Target, an FeS cluster biogenesis domain-containing protein from Carnobacteriaceae: MYLTITESAQKKIETTCSRHPGQLVFYYESRIGCTCGNNGIFLLKIIQQNDPELDATISSSLGDLPVQGWSLPFLDDEMKLDYNETKSTLVLRSNSGLINDNLLILNDANQAVF

Starting antibody Fv: VH: QVQLQESGPGLVKPSETLSLTCTVSGFSISFSFLHWVRQAPGKGLEWLGVIFGEDDPEYNTPFTSRLTISVDTSKNQFSLKLSSVTAADTAVYYCARQGLLALDHWGQGTLVTVSS VL: EIVLTQSPDFQSVTPKEKVTITCRASQSIGISLHWYQQKPDQSPKLLIKHASELESGIPSRFSGSGSGTDFTLTINSLEAEDAATYYCQQFSDFTLTFGQGTKLEIK

Here is the predicted structure of the unmutated complex.
Amino acid sequence: MYLTITESAQKKIETTCSRHPGQLVFYYESRIGCTCGNNGIFLLKIIQQNDPELDATISSSLGDLPVQGWSLPFLDDEMKLDYNETKSTLVLRSNSGLINDNLLILNDANQAVF
Amino acid sequence: QVQLQESGPGLVKPSETLSLTCTVSGFSISFSFLHWVRQAPGKGLEWLGVIFGEDDPEYNTPFTSRLTISVDTSKNQFSLKLSSVTAADTAVYYCARQGLLALDHWGQGTLVTVSS
Amino acid sequence: EIVLTQSPDFQSVTPKEKVTITCRASQSIGISLHWYQQKPDQSPKLLIKHASELESGIPSRFSGSGSGTDFTLTINSLEAEDAATYYCQQFSDFTLTFGQGTKLEIK
Repeated sequence: MYLTITESAQKKIETTCSRHPGQLVFYYESRIGCTCGNNGIFLLKIIQQNDPELDATISSSLGDLPVQGWSLPFLDDEMKLDYNETKSTLVLRSNSGLINDNLLILNDANQAVF
Repeated sequence: QVQLQESGPGLVKPSETLSLTCTVSGFSISFSFLHWVRQAPGKGLEWLGVIFGEDDPEYNTPFTSRLTISVDTSKNQFSLKLSSVTAADTAVYYCARQGLLALDHWGQGTLVTVSS
Repeated sequence: EIVLTQSPDFQSVTPKEKVTITCRASQSIGISLHWYQQKPDQSPKLLIKHASELESGIPSRFSGSGSGTDFTLTINSLEAEDAATYYCQQFSDFTLTFGQGTKLEIK
């Protein structure tokens, strides 16, 4: 299982991490706000303390990213994280299609920092 | 296979400009934070500055008036110029790549001696 | 500026013993602390990132812990090849700082 992070996406991620120090993780989370149902989404988080739920990793062009092992069946073997310049959003796709067209980076308080 | 290699003159006269180049391979220079770090003989590591792609560099405060870091993306190279050098600038100079806030790859280092 | 202070500056150690090195940050940096090993006449080598994540290819006798301001590098069952200088490092707000270093020598 591999996540390709494009140059433009990497620039946004590394810049965010330099302003919000912590460990970057790949995370399956319920949407913030009034989202109905149990449809979670994949996003990035910057964590300040180890989380024992993050018991697996995804290899990426930025190195291994911690992730919840139980969430891996929701992903494909090859994925790409890109930056949409028109919308100023991170976009996660796989060989099977779009996973998240507005992928956020959250802090430990679940506040968007990107 | 990520590699970084420093190059430049090993001897520089006082008051002149020290000029070094780091040549990188195995990754594109345009999406990594790239650092210069130096180490005087018998001393600890001293951070000089960082650059990301063609953005403006950031410098360690003592060096802001003397240090220039630049990039040539077409050659996969980034460079250091330190003006008005003295014997205190004698050191091994390293270039390094940042991956998620850590310096995960380093060059071999090049000794620069400032002497008449 | 975030200052990193290591302790001790120097330690003479016996093979197979457990060794601990500390790094204290002048303000909280979460888990954004990284450790390097530098052997004589060599470049620094990344050992541990994000306080506790062992870099690929590093022996499991190395471990790290801590968060906030207080961090520890531990070498379980020291080997002769571990004689080196160890540095902690942080990077935030586009500013990087190193600790002053801890030199380990074999008795």

The site centered on a helical stretch of the target from E7 to R19, along with P21 to L24 and residues near Q48 and L62. VH mainly faced the helix, and VL covered its end and the adjoining loops. Antibody residues are marked VH or VL and numbered sequentially along each chain; unmarked residues are the target's. All structures and binding changes came from computation, with nothing measured at the bench.

The first mutant, VH F31V, replaced a CDR-H1 phenylalanine that lay against E7 and hydrogen-bonded to Q10 through its backbone. It was a better predicted binder and became the parent sequence. Valine contacted E7 and Q10 without that bond. Elsewhere VH F33 reached S18, VH F52 reached E14, and VL I31 traded Q23 for Q49. The smaller side chain may have let VH settle against the helix.

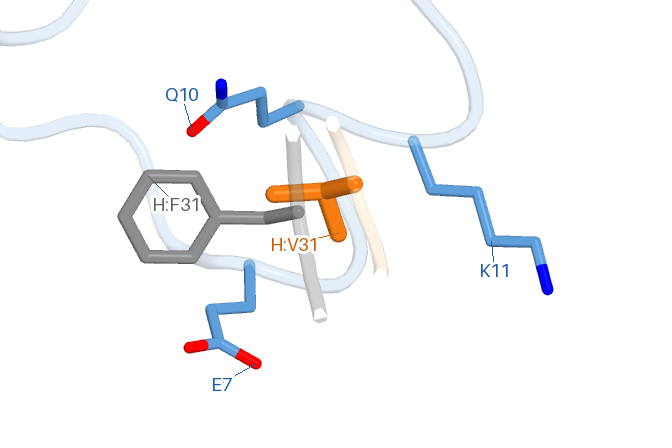
VH F31V, with the old side chain in gray, the new one in orange, and target E7, Q10 and K11 in blue. Only one of the repeated predictions is pictured each time, with dashes for its possible hydrogen bonds; only those that persist from model to model count as bonds in the text.

In CDR-H3, VH L100F changed a leucine that rested on L24 and L62. The result was a large predicted loss. The ring kept both partners and added G63 and L65, while VH F52 left E14. Despite touching more, it was probably too bulky for this hydrophobic patch.

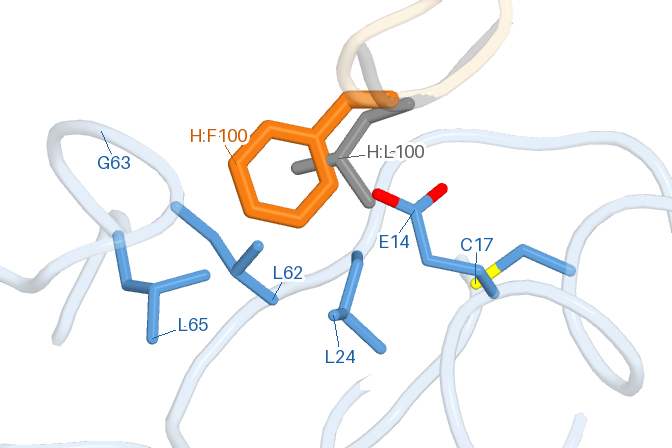
VH L100F with target E14, C17, L24, L62, G63 and L65.

VL F94H altered the CDR-L3 ring covering S18 and R19. Predicted binding was essentially unchanged. Histidine only grazed S18, which suggested that the original packing contributed little.

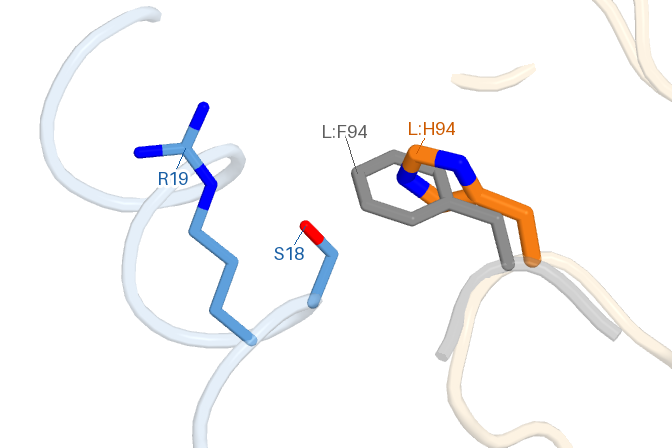
VL F94H beside target S18 and R19.

VH G99L put a side chain on a CDR-H3 glycine that had no consistent contact with the target. This mutant was predicted to bind much more tightly and became the parent sequence. The leucine met L62, and the backbone of VH L100 gained a hydrogen bond to E14. It likely filled a hydrophobic gap, and replacing a flexible glycine may also have steadied the loop.

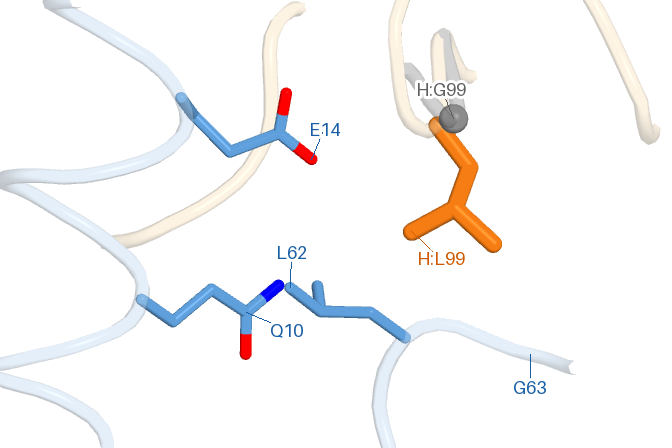
VH G99L with target Q10, E14, L62 and G63.

VL D93G removed a CDR-L3 aspartate whose main chain hydrogen-bonded to that of S18. The predicted effect was neutral. Glycine kept only a faint contact with S18, and hydrogen bonds from VH S28 to E7 and VL S52 to N50 disappeared. These polar links appeared dispensable.

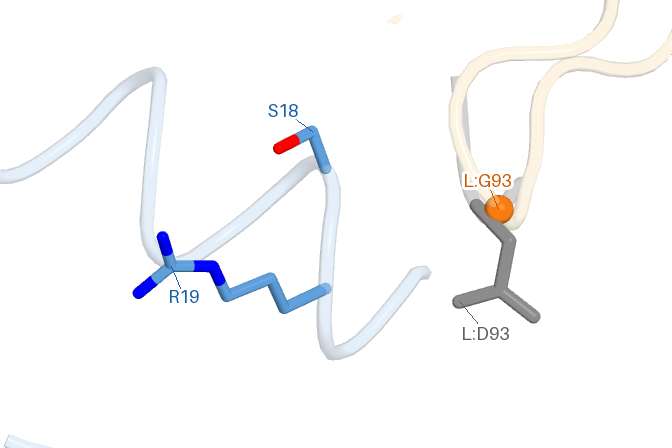
VL D93G near target S18 and R19.

VH D55E lengthened a CDR-H2 aspartate that had formed a salt bridge with K11 at the start but only brushed it in the parent sequence. Predicted binding stayed level. Glutamate was just as loosely engaged with K11, so the extra reach apparently added nothing.

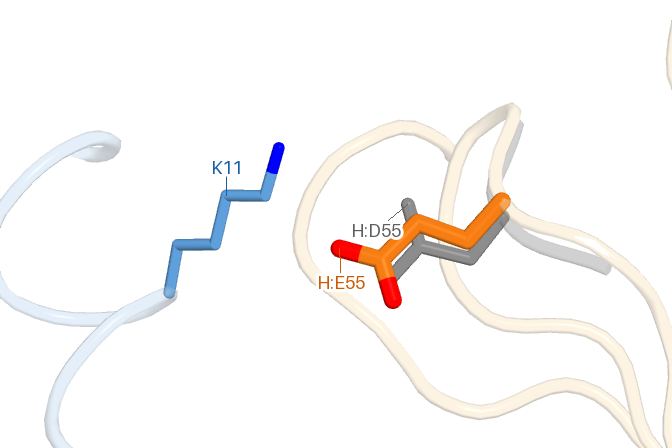
VH D55E and target K11.

The CDR-L3 serine replaced in VL S92L sat against P21. The mutant was predicted to bind about equally well. Leucine stayed on P21, while VH S28 gained packing with E7 and VL I31 lost Q49. A larger nonpolar group seemed to offer no advantage beside the proline.

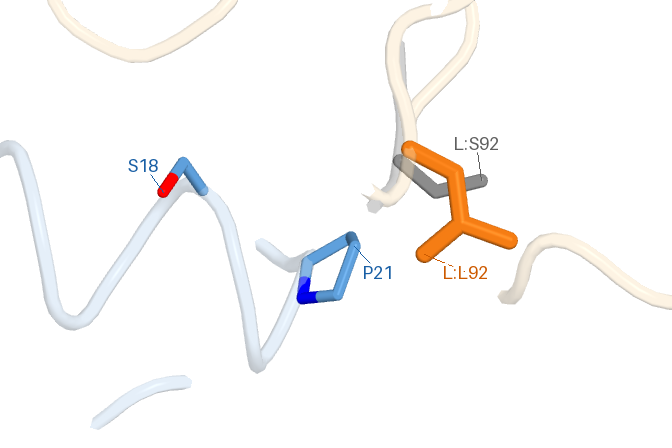
VL S92L with target S18 and P21.

VH L100I substituted an isomer for the leucine that contacted L24 and L62 and bonded to E14 through its backbone. It was a poorer predicted binder. Isoleucine retained E14 and L24 but touched C17 in place of L62, and VL I31 lost Q49. Branching nearer the backbone probably steered the side chain away from L62. As with phenylalanine, hydrophobicity alone did not seem enough.

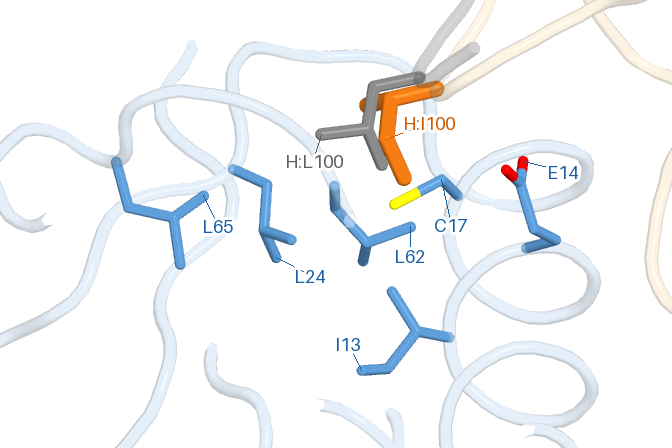
VH L100I among target I13, E14, C17, L24, L62 and L65.

VH D55N neutralized the aspartate lying loosely beside K11. There was no appreciable predicted change. Asparagine had no lasting target contact, and the bond from VH S28 to E7 was lost. Together with the glutamate mutant, this suggested that charge here mattered little.

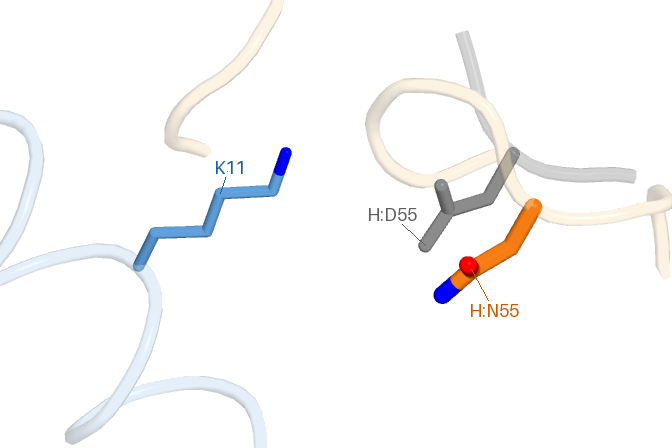
VH D55N and target K11.

VL S92G stripped away the serine side chain next to P21. Predicted binding held steady, although glycine merely skimmed S18 and P21. With glycine, serine and leucine all comparable, this position seemed indifferent to size.

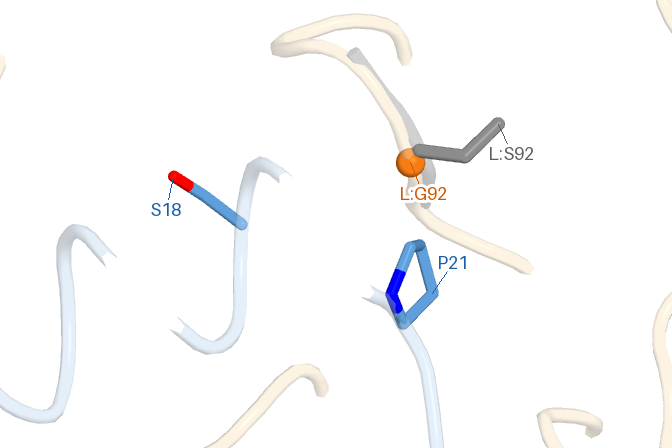
VL S92G beside target S18 and P21.

VH V31Y placed an aromatic ring where valine contacted E7 and Q10. The predicted effect was negative. Tyrosine lay against E7 and K11 and made a backbone hydrogen bond to Q10, but VH S28 lost its bond to E7 and VH F52 lost E14. That last contact had also been absent with phenylalanine at VH 31, so either ring may have disturbed the seating of neighboring loops.

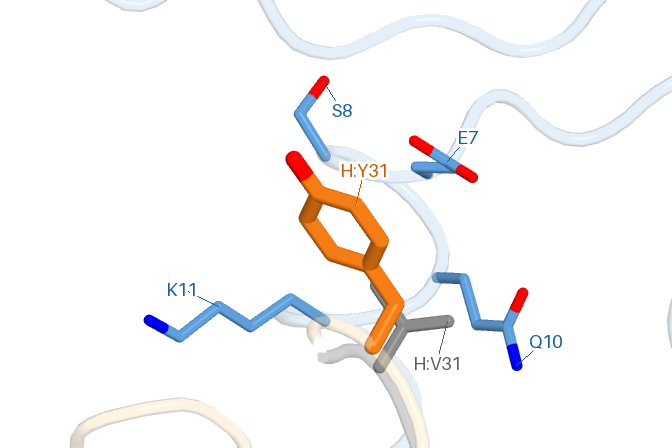
VH V31Y with target E7, S8, Q10 and K11.

VH F33W enlarged the CDR-H1 ring spanning E14 and S18. The mutant was predicted to bind worse. Tryptophan touched the same residues, so the contacts left the loss unexplained.

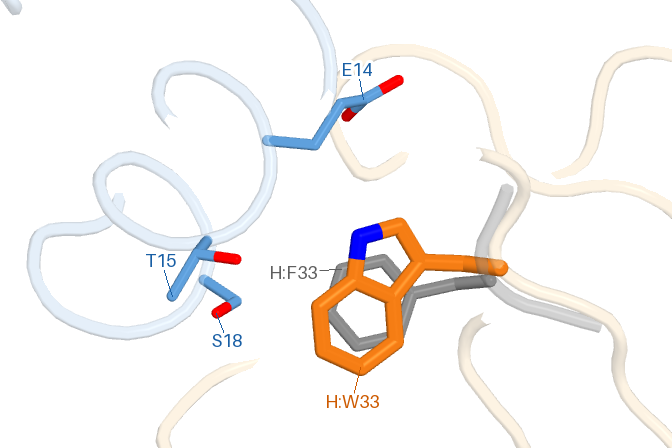
VH F33W with target E14, T15 and S18.

VH S30D introduced a charge at a CDR-H1 serine in marginal contact with E7. It was a comparable predicted binder. Aspartate only brushed K11, probably too loosely to form a useful ion pair.

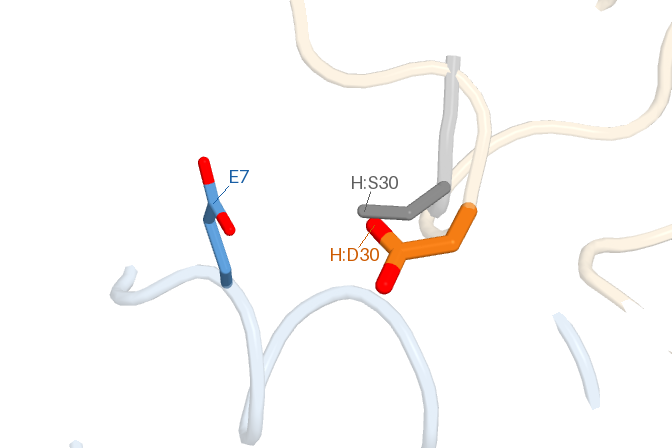
VH S30D near target E7.

In CDR-L2, VL E53H replaced a glutamate hydrogen-bonded to Q23. The prediction showed neither gain nor loss. Histidine preserved the bond and also leaned on Q23, so either polar side chain apparently served.

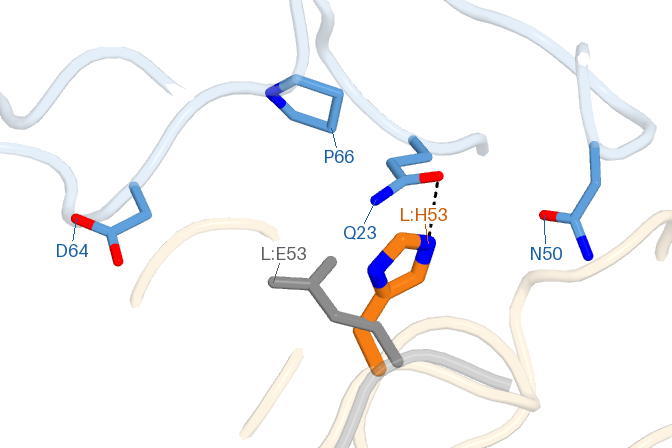
VL E53H with target Q23, N50, D64 and P66.

VH S32Y exchanged a CDR-H1 serine that scarcely reached Q10 for tyrosine. This gave a predicted gain, and the mutant became the parent sequence. Tyrosine made only glancing contacts with Q10 and S61, while the VH V31 backbone gained a hydrogen bond to Q10. The benefit may have been indirect, through support of the loop's conformation.

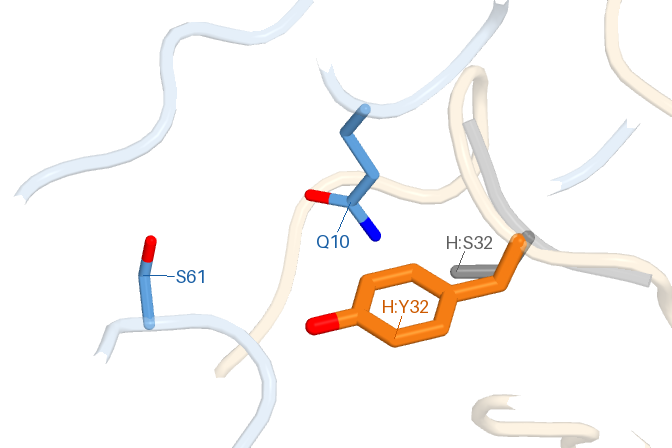
VH S32Y with target Q10 and S61.

VH L99Y put a large, polar ring in place of the leucine resting on L62. The mutant was predicted to bind far more weakly. Tyrosine still contacted L62 and hydrogen-bonded to the backbone of S61, L62 and G63, but VH F52 lost E14. The new bonds probably could not repay the cost of fitting the ring and burying its hydroxyl.

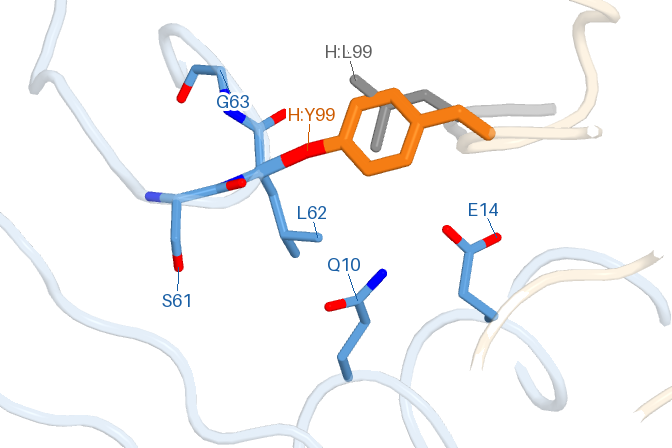
VH L99Y among target Q10, E14, S61, L62 and G63.

VH L99G reverted the same leucine, the partner of L62, to glycine. It was a much poorer predicted binder. Glycine lost L62 and only grazed E14, supporting the idea that this space needed a medium-sized nonpolar side chain.

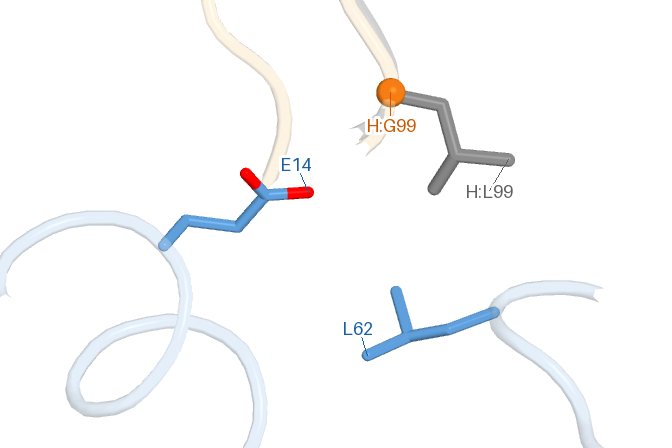
VH L99G with target E14 and L62.

The best design overall, VH F31V/S32Y/G99L with VL unchanged, had a confidently modelled interface and was predicted to bind far better than the start: VH: QVQLQESGPGLVKPSETLSLTCTVSGFSISVYFLHWVRQAPGKGLEWLGVIFGEDDPEYNTPFTSRLTISVDTSKNQFSLKLSSVTAADTAVYYCARQLLLALDHWGQGTLVTVSS VL: EIVLTQSPDFQSVTPKEKVTITCRASQSIGISLHWYQQKPDQSPKLLIKHASELESGIPSRFSGSGSGTDFTLTINSLEAEDAATYYCQQFSDFTLTFGQGTKLEIK

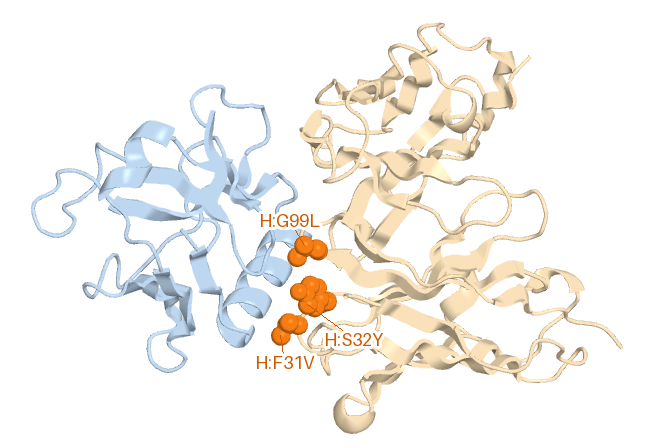
The final complex, with the target in pale blue, the binder in pale orange, and side chains that differ from the start as orange spheres.

For this target, the predictions favored above all a pair of leucines at VH 99 and 100, the first against L62 and the second against L24 and L62, with its backbone bonded to E14. Along the helix they preferred a compact valine at VH 31 over E7 and Q10, tyrosine at VH 32, and phenylalanine at VH 33 across E14 and S18. VH 30 and 55 and VL 53, 92, 93 and 94 tolerated the mutations tried, without predicted benefit. The choices to avoid were glycine or tyrosine at VH 99, phenylalanine or isoleucine at VH 100, phenylalanine or tyrosine at VH 31, and tryptophan at VH 33. At these positions, a well-fitting shape appeared to count for more in predicted binding than extra contacts or hydrogen bonds.